Mutating a minibinder against a Dethiosulfatarculus sandiegensis nuclease

The target was a nuclease from Dethiosulfatarculus sandiegensis, possibly a single domain of the full protein. Its site was broad, spanning exposed strands, loops and a helical stretch, and rich in arginine, lysine and tyrosine. All structures and effects on binding described here were computed, and none was measured.

Target sequence: MIRALDGDSLIVKIGDSHKEIRLFGIDCPEWKQPYADQAKACSQSFAGQRVKVKSVGKDSHGRLLATIILRNGQSLNRTLVAKGLAWHYRRYCRDPVLADLEVKARKAGLGLWQDADPMPPWVWRRQKKPETYRINKKNSSRSLLHGNRKSRVFHRKTCKYYNCKNCTVIFRSRKEALSKGYRPCKLCKP

Starting minibinder, 83 residues: NDEELIEDALDVLYDFEDGYFAGESAPDGKTAVRLLRAFVRLMEERGVENLSDKQQQMYEAAQDLLARYGNQKPIPIKEYEAQ

Computed backbone of the complex, before any changes:
């Protein structure tokens, strides 16, 4: 393990390549959230150690979603939860061992459980987002609709008819397409 | 209730953008897929033409995720030795 970026994000070396790891099934306090530095310090304490990476896939940013097995055979993911330095992220992980470890850490008042009303990191992250949902990338094609100039039907990008021969008219919204006399596709329901 | 479902769907959409979601291909991604499907059904019941701008963006994003990840087979766990 090369270094911790935060409690649940790491850099490791696999062969000649550096890879970013996101610890699967857990969620550590965010930057500026209470106990964030302690969670990072815990993960950082294993820097320089050879580890096993058990990857379940990649996230949308190309990080390996993984469980890290330490030299002593223990999971770093479980160690963080057991110390009260991470939450079991139940939305994405149904692991009874993580659930039990979280309960035990709460009962023992460990780490973040010393607070009477600790805020989960996913709640903390939501407070930093605008109330209006915004797509956080250059994906203007998600909002773009294609209209068939002959049938006067418009399609969303996920429709199998999106790039049909006559689908040459572009709309930036459903409201624009409707205002120009186009009708929604019954299959993709734009 | 309906508002809780919409808020849960928003959480899943932001979690995907923040990189916490590998879709149904991850062993425990099924709950997120089920939430997005329930959200899509609710939006369609209200009528897609009646959605607010926020709900329309969420609806489009949810359908895109479901198209890409909703039917993926589970990926076997891969193991690496790392430093």
């Amino acid at each position: 393990m090369i270094r911790a970026l935060d409690g649940d994000s790491l850099i490791v070396k696999i062969g000649d390549s550096h890879k970013e790891i996101r610890l699967f099934g857990i969620d550590c306090p965010e930057w500026k959230q209470p106990y964030a530095d302690q969670a990072k310090a815990c993960s950082q304490s294993f820097a320089g150690q050879r580890v096993k990476v058990k990857s379940v896939g990649k996230d949308s940013h190309g990080r390996l979603l993984a469980t890290i097995i330490l030299r002593n055979g223990q999971s770093l993911n479980r160690t963080l939860v057991a110390k009260g330095l991470a939450w079991h992220y139940r939305r994405y992980c149904r692991d009874p061992v993580l659930a039990d470890l979280e309960v035990k850490a709460r009962k023992a008042g460990l780490g973040l459980w010393q607070d009477a009303d600790p805020m989960p990191p996913w709640v903390w992250r939501r407070q930093k987002k605008p109330e209006t949902y915004r797509i956080n990338k250059k994906n203007s094609s998600r909002s773009l609709l294609h209209g068939n100039r002959k049938s006067r039907v418009f399609h969303r990008k996920t429709c199998k008819y999106y790039n049909c021969k006559n689908c040459t008219v572009i709309f930036r919204s459903r409201k624009e397409a409707l205002s120009k006399g186009y009708r929604p596709c019954k299959l993709c329901k734009p | 209730n309906d508002e809780e479902l919409i808020e849960d769907a928003l959480d899943v959409l932001y979690d995907f953008e923040d990189g916490y979601f590998a879709g149904e291909s991850a062993p425990d991604g099924k709950t997120a897929v089920r939430l997005l499907r329930a959200f899509v059904r609710l939006m369609e019941e209200r009528g897609v033409e009646n959605l607010s701008d926020k709900q329309q963006q969420m609806y489009e994003a949810a359908q895109d995720l479901l198209a890409r990840y909703g039917n993926q087979k589970p990926i076997p766990i891969k193991e690496y030795e790392a430093q």

The binder's first helix lay against target R91, Y92, R125, R126 and Y133. Its third helix also reached Y133, and its C-terminal strand paired with the target's strand around V53. This design served as the initial lead.

Binding after V12→F + Y14→N was predicted to be weaker. In the first helix, V12 had only grazed target R91 and Y92, while Y14 had rested against target R126, K129 and Y133. The variant could not be placed reliably, so its contacts were unknown. Asparagine may have been too small to replace the ring, or phenylalanine too bulky. The lead stayed.

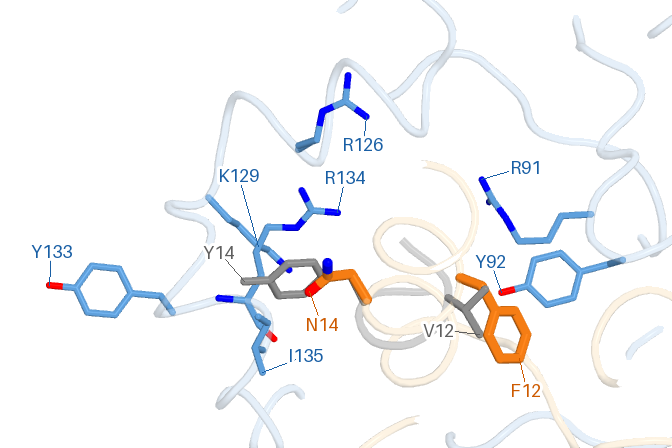
Y14→N and V12→F near target R91, Y92, R126, K129 and Y133, with old side chains gray, new ones orange and target residues blue. In every panel, a dashed line is a polar contact in that particular model; only those that persist from model to model count as bonds in the text.

Under A26→L + E60→K, interaction with the target was expected to be essentially unaffected. Leucine in the loop packed against target V56, which alanine had merely brushed, but binder D28 lost target F24. In the third helix, position 60 exchanged a marginal contact with target R142 for an equally marginal one with I135. Neither mutation was kept.

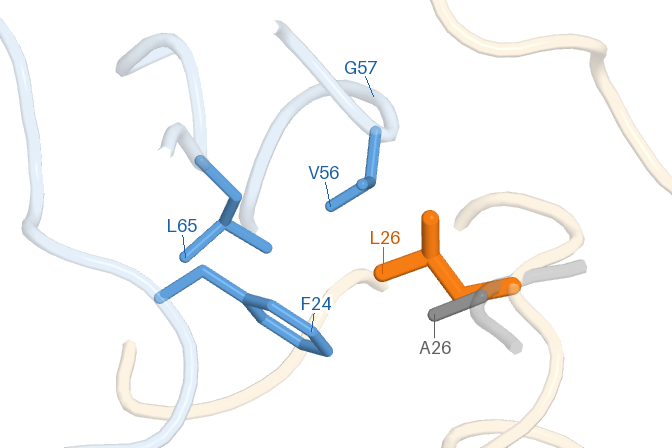
A26→L beside target F24, V56, G57 and L65.

Put simply, T31→E + E60→M made the modelled binder stick more tightly. Position 31, in the second helix, gave up a hydrogen bond to target R94 and only skimmed R91. Methionine at 60, however, settled against target H146, C167, T168 and I170, and binder V48 and Q56 also reached T168. A flexible, nonpolar side chain plausibly suited this patch better than a charged one, though it was not tested alone. The pair became the current lead.

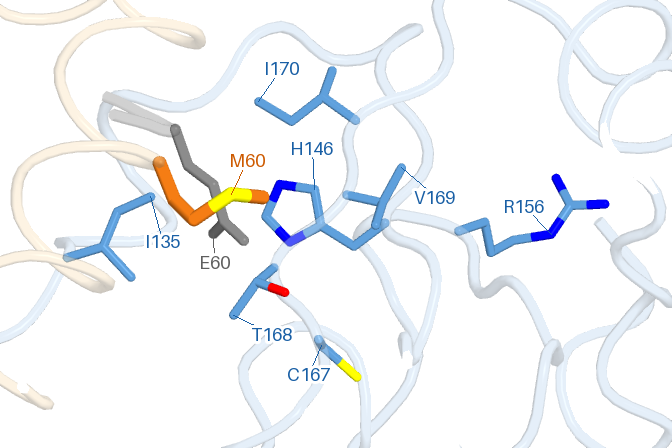
E60→M among target H146, C167, T168 and I170.

D18→T + M58→Y weakened predicted binding. At the end of the first helix, D18 had formed a salt bridge with target K129. Threonine instead touched R125 and made a backbone hydrogen bond to R63. In the third helix, tyrosine retained methionine's contact with target Y133 and bonded to the E131 backbone, but binder Q57 lost Y133. The missing charge pair may have outweighed the new bonds, and the variant was dropped.

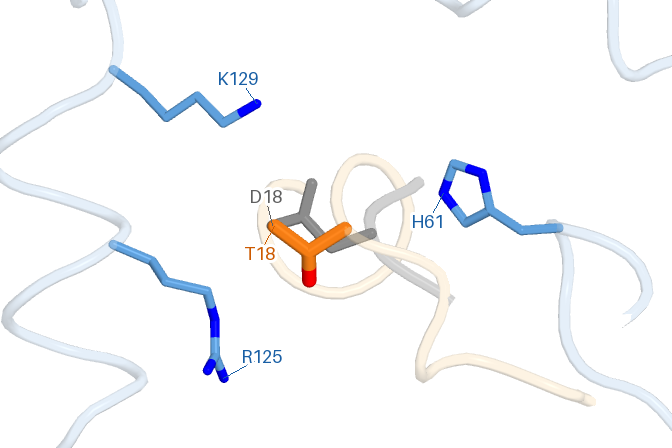
D18→T near target H61, R125 and K129.

Scoring F16→S + Y20→D suggested far poorer binding. F16, in the first helix, had lain against target S60 and N139. Y20, in the following loop, had contacted target R22, Y89 and R125 and hydrogen-bonded to E30 and R125. No dependable complex emerged. Removing two rings probably cost much packing, and aspartate may have been repelled by E30. The lead was unchanged.

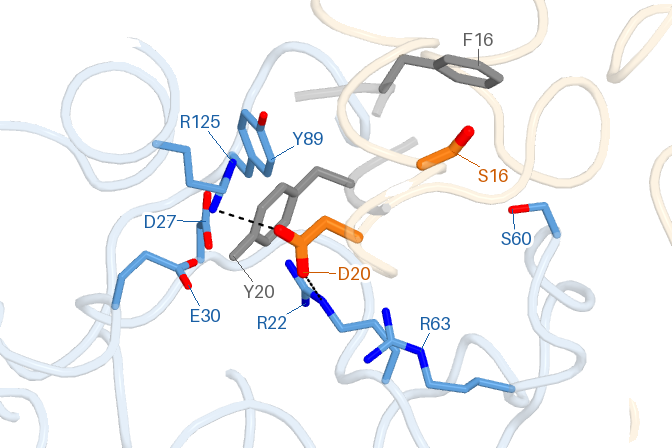
Y20→D and F16→S with target R22, E30, S60, Y89 and R125.

Binding after D15→W + M60→L was computed to be weaker. D15, in the first helix, had hydrogen-bonded to target Y89 and Y92 and paired with R125. Tryptophan leaned on both tyrosines but lost those polar bonds. Leucine at 60 kept target I170 and gained L144 and R172, while leaving H146, C167 and T168. Either loss could explain the result, and both mutations were discarded.

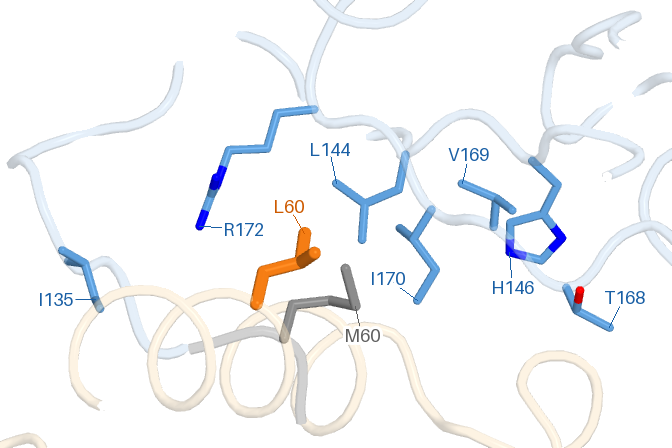
M60→L near target L144, H146, T168, I170 and R172.

Under G23→V + D64→E, the modelled interaction was favoured. Position 23, in the first strand, had no consistent target contact before or after. In the third helix, D64 had bonded to target S140 and touched L144, whereas glutamate lay against L144 and I170 and bonded to H146. Its extra methylene probably supplied useful reach, although valine could have helped by stiffening the strand. Both entered the current lead.

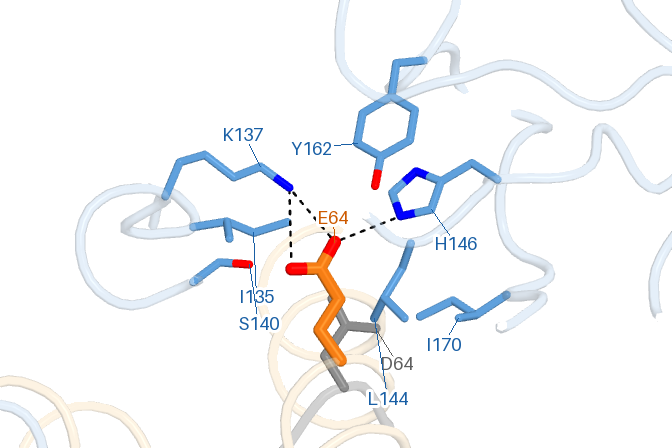
D64→E among target S140, L144, H146 and I170.

Put simply, L10→E + F21→H was expected to make the binder stick far less tightly. L10, in the first helix, had packed against target R126 and Y133, and the loop residue F21 against Y92. The variant's position on the target was uncertain. Both replacements were more polar, which probably suited these packing roles poorly. Neither was retained.

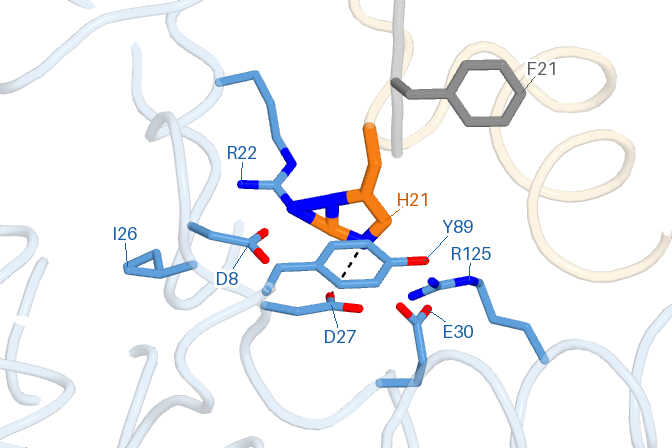
F21→H with target R22, E30, Y89 and R125.

L10→M + M58→F reduced the predicted binding strength. Methionine at 10 lost target Y133 and hardly reached R126, suggesting that branched leucine fitted better. Phenylalanine at 58 still touched Y133, but binder E17 lost its hydrogen bond to that tyrosine. As with tyrosine earlier, a ring at 58 may have disturbed its neighbours. The current lead stood.

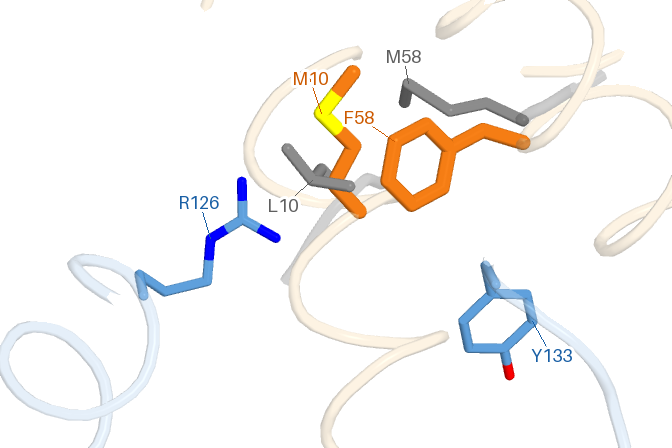
L10→M and M58→F beside target R126 and Y133.

Scoring E24→M + L35→R suggested about the same binding. Methionine in the first strand lost glutamate's hydrogen bond to the target K58 backbone. In the second helix, leucine's packing against target R91 gave way to two positive charges close together. Small gains, binder D11 against R91 and A22 against K58, may have compensated, but the contacts did not clearly explain the tolerance. The pair was not adopted.

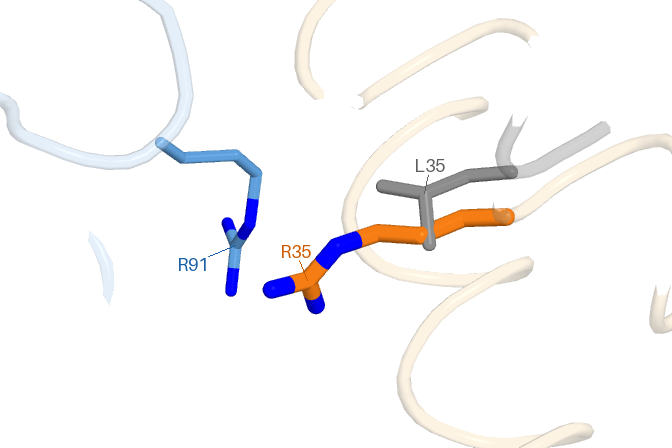
L35→R next to target R91.

Binding after Y14→E + V48→L was predicted to be much weaker. Glutamate at 14 kept target Y133 but lost R126 and K129, despite their complementary charge. In a loop, V48 had contacted target R149 and T168, while leucine only grazed L144 and I170. Together with the asparagine variant, this hinted that a broad ring mattered at 14, though neither mutation was isolated. The variant was set aside.

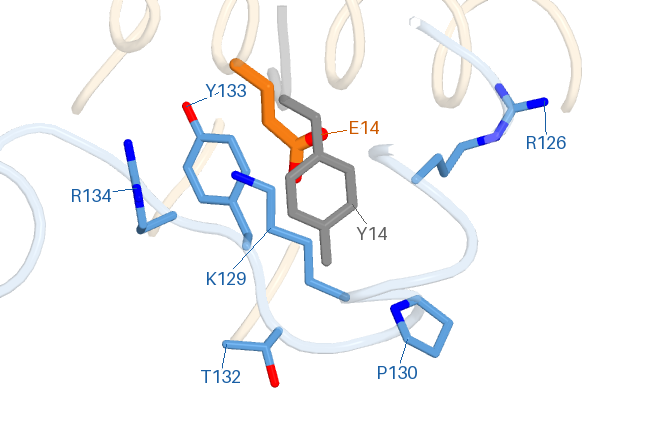
Y14→E among target R126, K129 and Y133.

Under A67→R + Y80→V, interaction was expected to be disfavoured. A67, in the third helix, had made a backbone hydrogen bond to target R172, and arginine brought a like charge beside it. In the C-terminal strand, valine preserved the backbone pairing with target V53 and the contact with I14, but lost tyrosine's packing on V53. Repulsion and reduced packing were both plausible costs, and the lead remained.

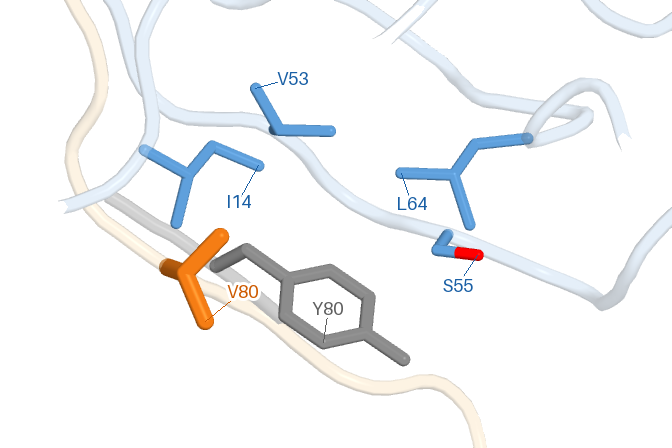
Y80→V near target I14, V53 and S55.

Put simply, V12→A + F21→A left the binder with a far looser predicted hold. V12 had made only light contact with target R91 and Y92, and F21 had packed against Y92. No trustworthy arrangement was obtained. Like histidine before it, alanine at 21 removed a large hydrophobic surface, though trimming V12 may also have mattered. Neither was carried forward.

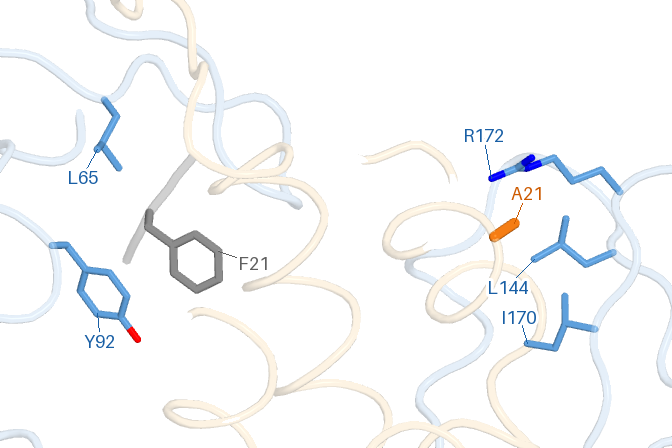
F21→A, with the variant laid onto the earlier design's pose, shown with target L65 and Y92.

E17→L + E64→D weakened computed binding. Leucine in the first helix touched target Y133 and I135 but could not keep glutamate's hydrogen bond to Y133, and binder L10 and L13 lost that ring. Aspartate at 64 gave up target L144, I170 and H146, barely reaching R142. This fitted the idea that the longer acid was preferable there. The current lead was kept.

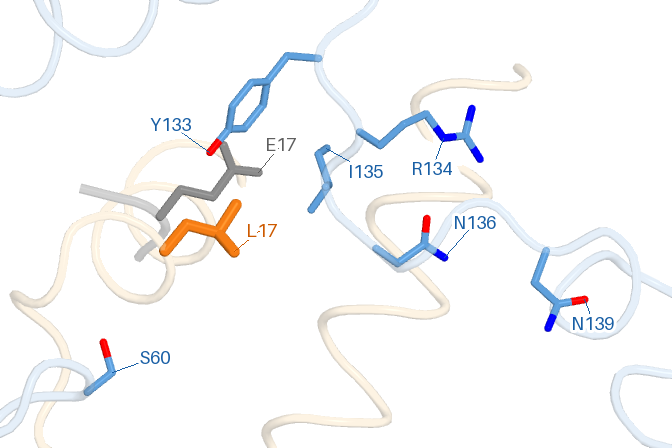
E17→L near target Y133, I135 and N136.

Scoring D11→V + A22→P suggested far better binding. In the first helix, D11 had formed salt bridges with target R91 and R126, whereas valine nestled against Y89, R91 and W122. Proline in the loop moved from alanine's contact with target G57 to L65 and Y92. Binder E4 gained a salt bridge with target R90, and the loop rearranged, with G19 pairing with the target S60 backbone as several older backbone bonds disappeared. Nonpolar packing and a stiffer loop probably outweighed the lost charge pairs, though their shares could not be separated. This became the current lead.

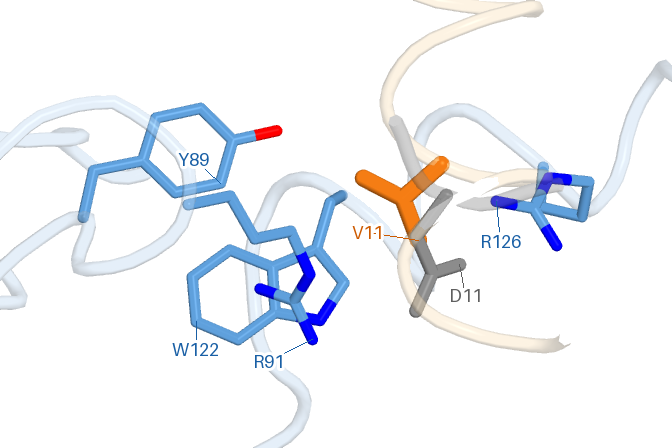
D11→V among target Y89, R91, W122 and R126.

That variant was the best overall, carrying D11→V + A22→P + G23→V + T31→E + E60→M + D64→E. Its interface was modelled with confidence, and its predicted binding was far better than the starting design's. By then, V23 paired with the target K58 backbone and E31 formed a salt bridge with target R94.

Final sequence: NDEELIEDALVVLYDFEDGYFPVESAPDGKEAVRLLRAFVRLMEERGVENLSDKQQQMYMAAQELLARYGNQKPIPIKEYEAQ

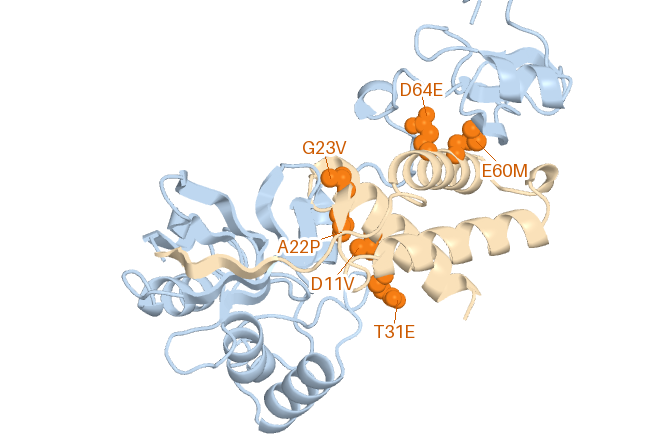
The final complex, with the target pale blue, the binder pale orange and side chains that differ from the start as orange spheres.

For this target, the predictions favoured nonpolar packing supported by well-placed acids, with the caveat that mutations were always tested in pairs. On the first helix, they favoured leucine at 10 and tyrosine at 14 against target R126 and Y133, valine at 11 against Y89 and W122, and aspartates at 15 and 18 facing R125 and K129. Rings at 16, 20 and 21 appeared worth keeping, with proline at 22. On the third helix, they favoured methionine at 58 and 60 and glutamate at 64, the latter two covering target H146 and I170, while tyrosine at 80 supported the strand pairing. They argued against shrinking the aromatic residues, placing rings at 58, shortening the acid at 64, putting arginine beside target R172, or assuming that a basic surface would reward an acid where a side chain needed to pack.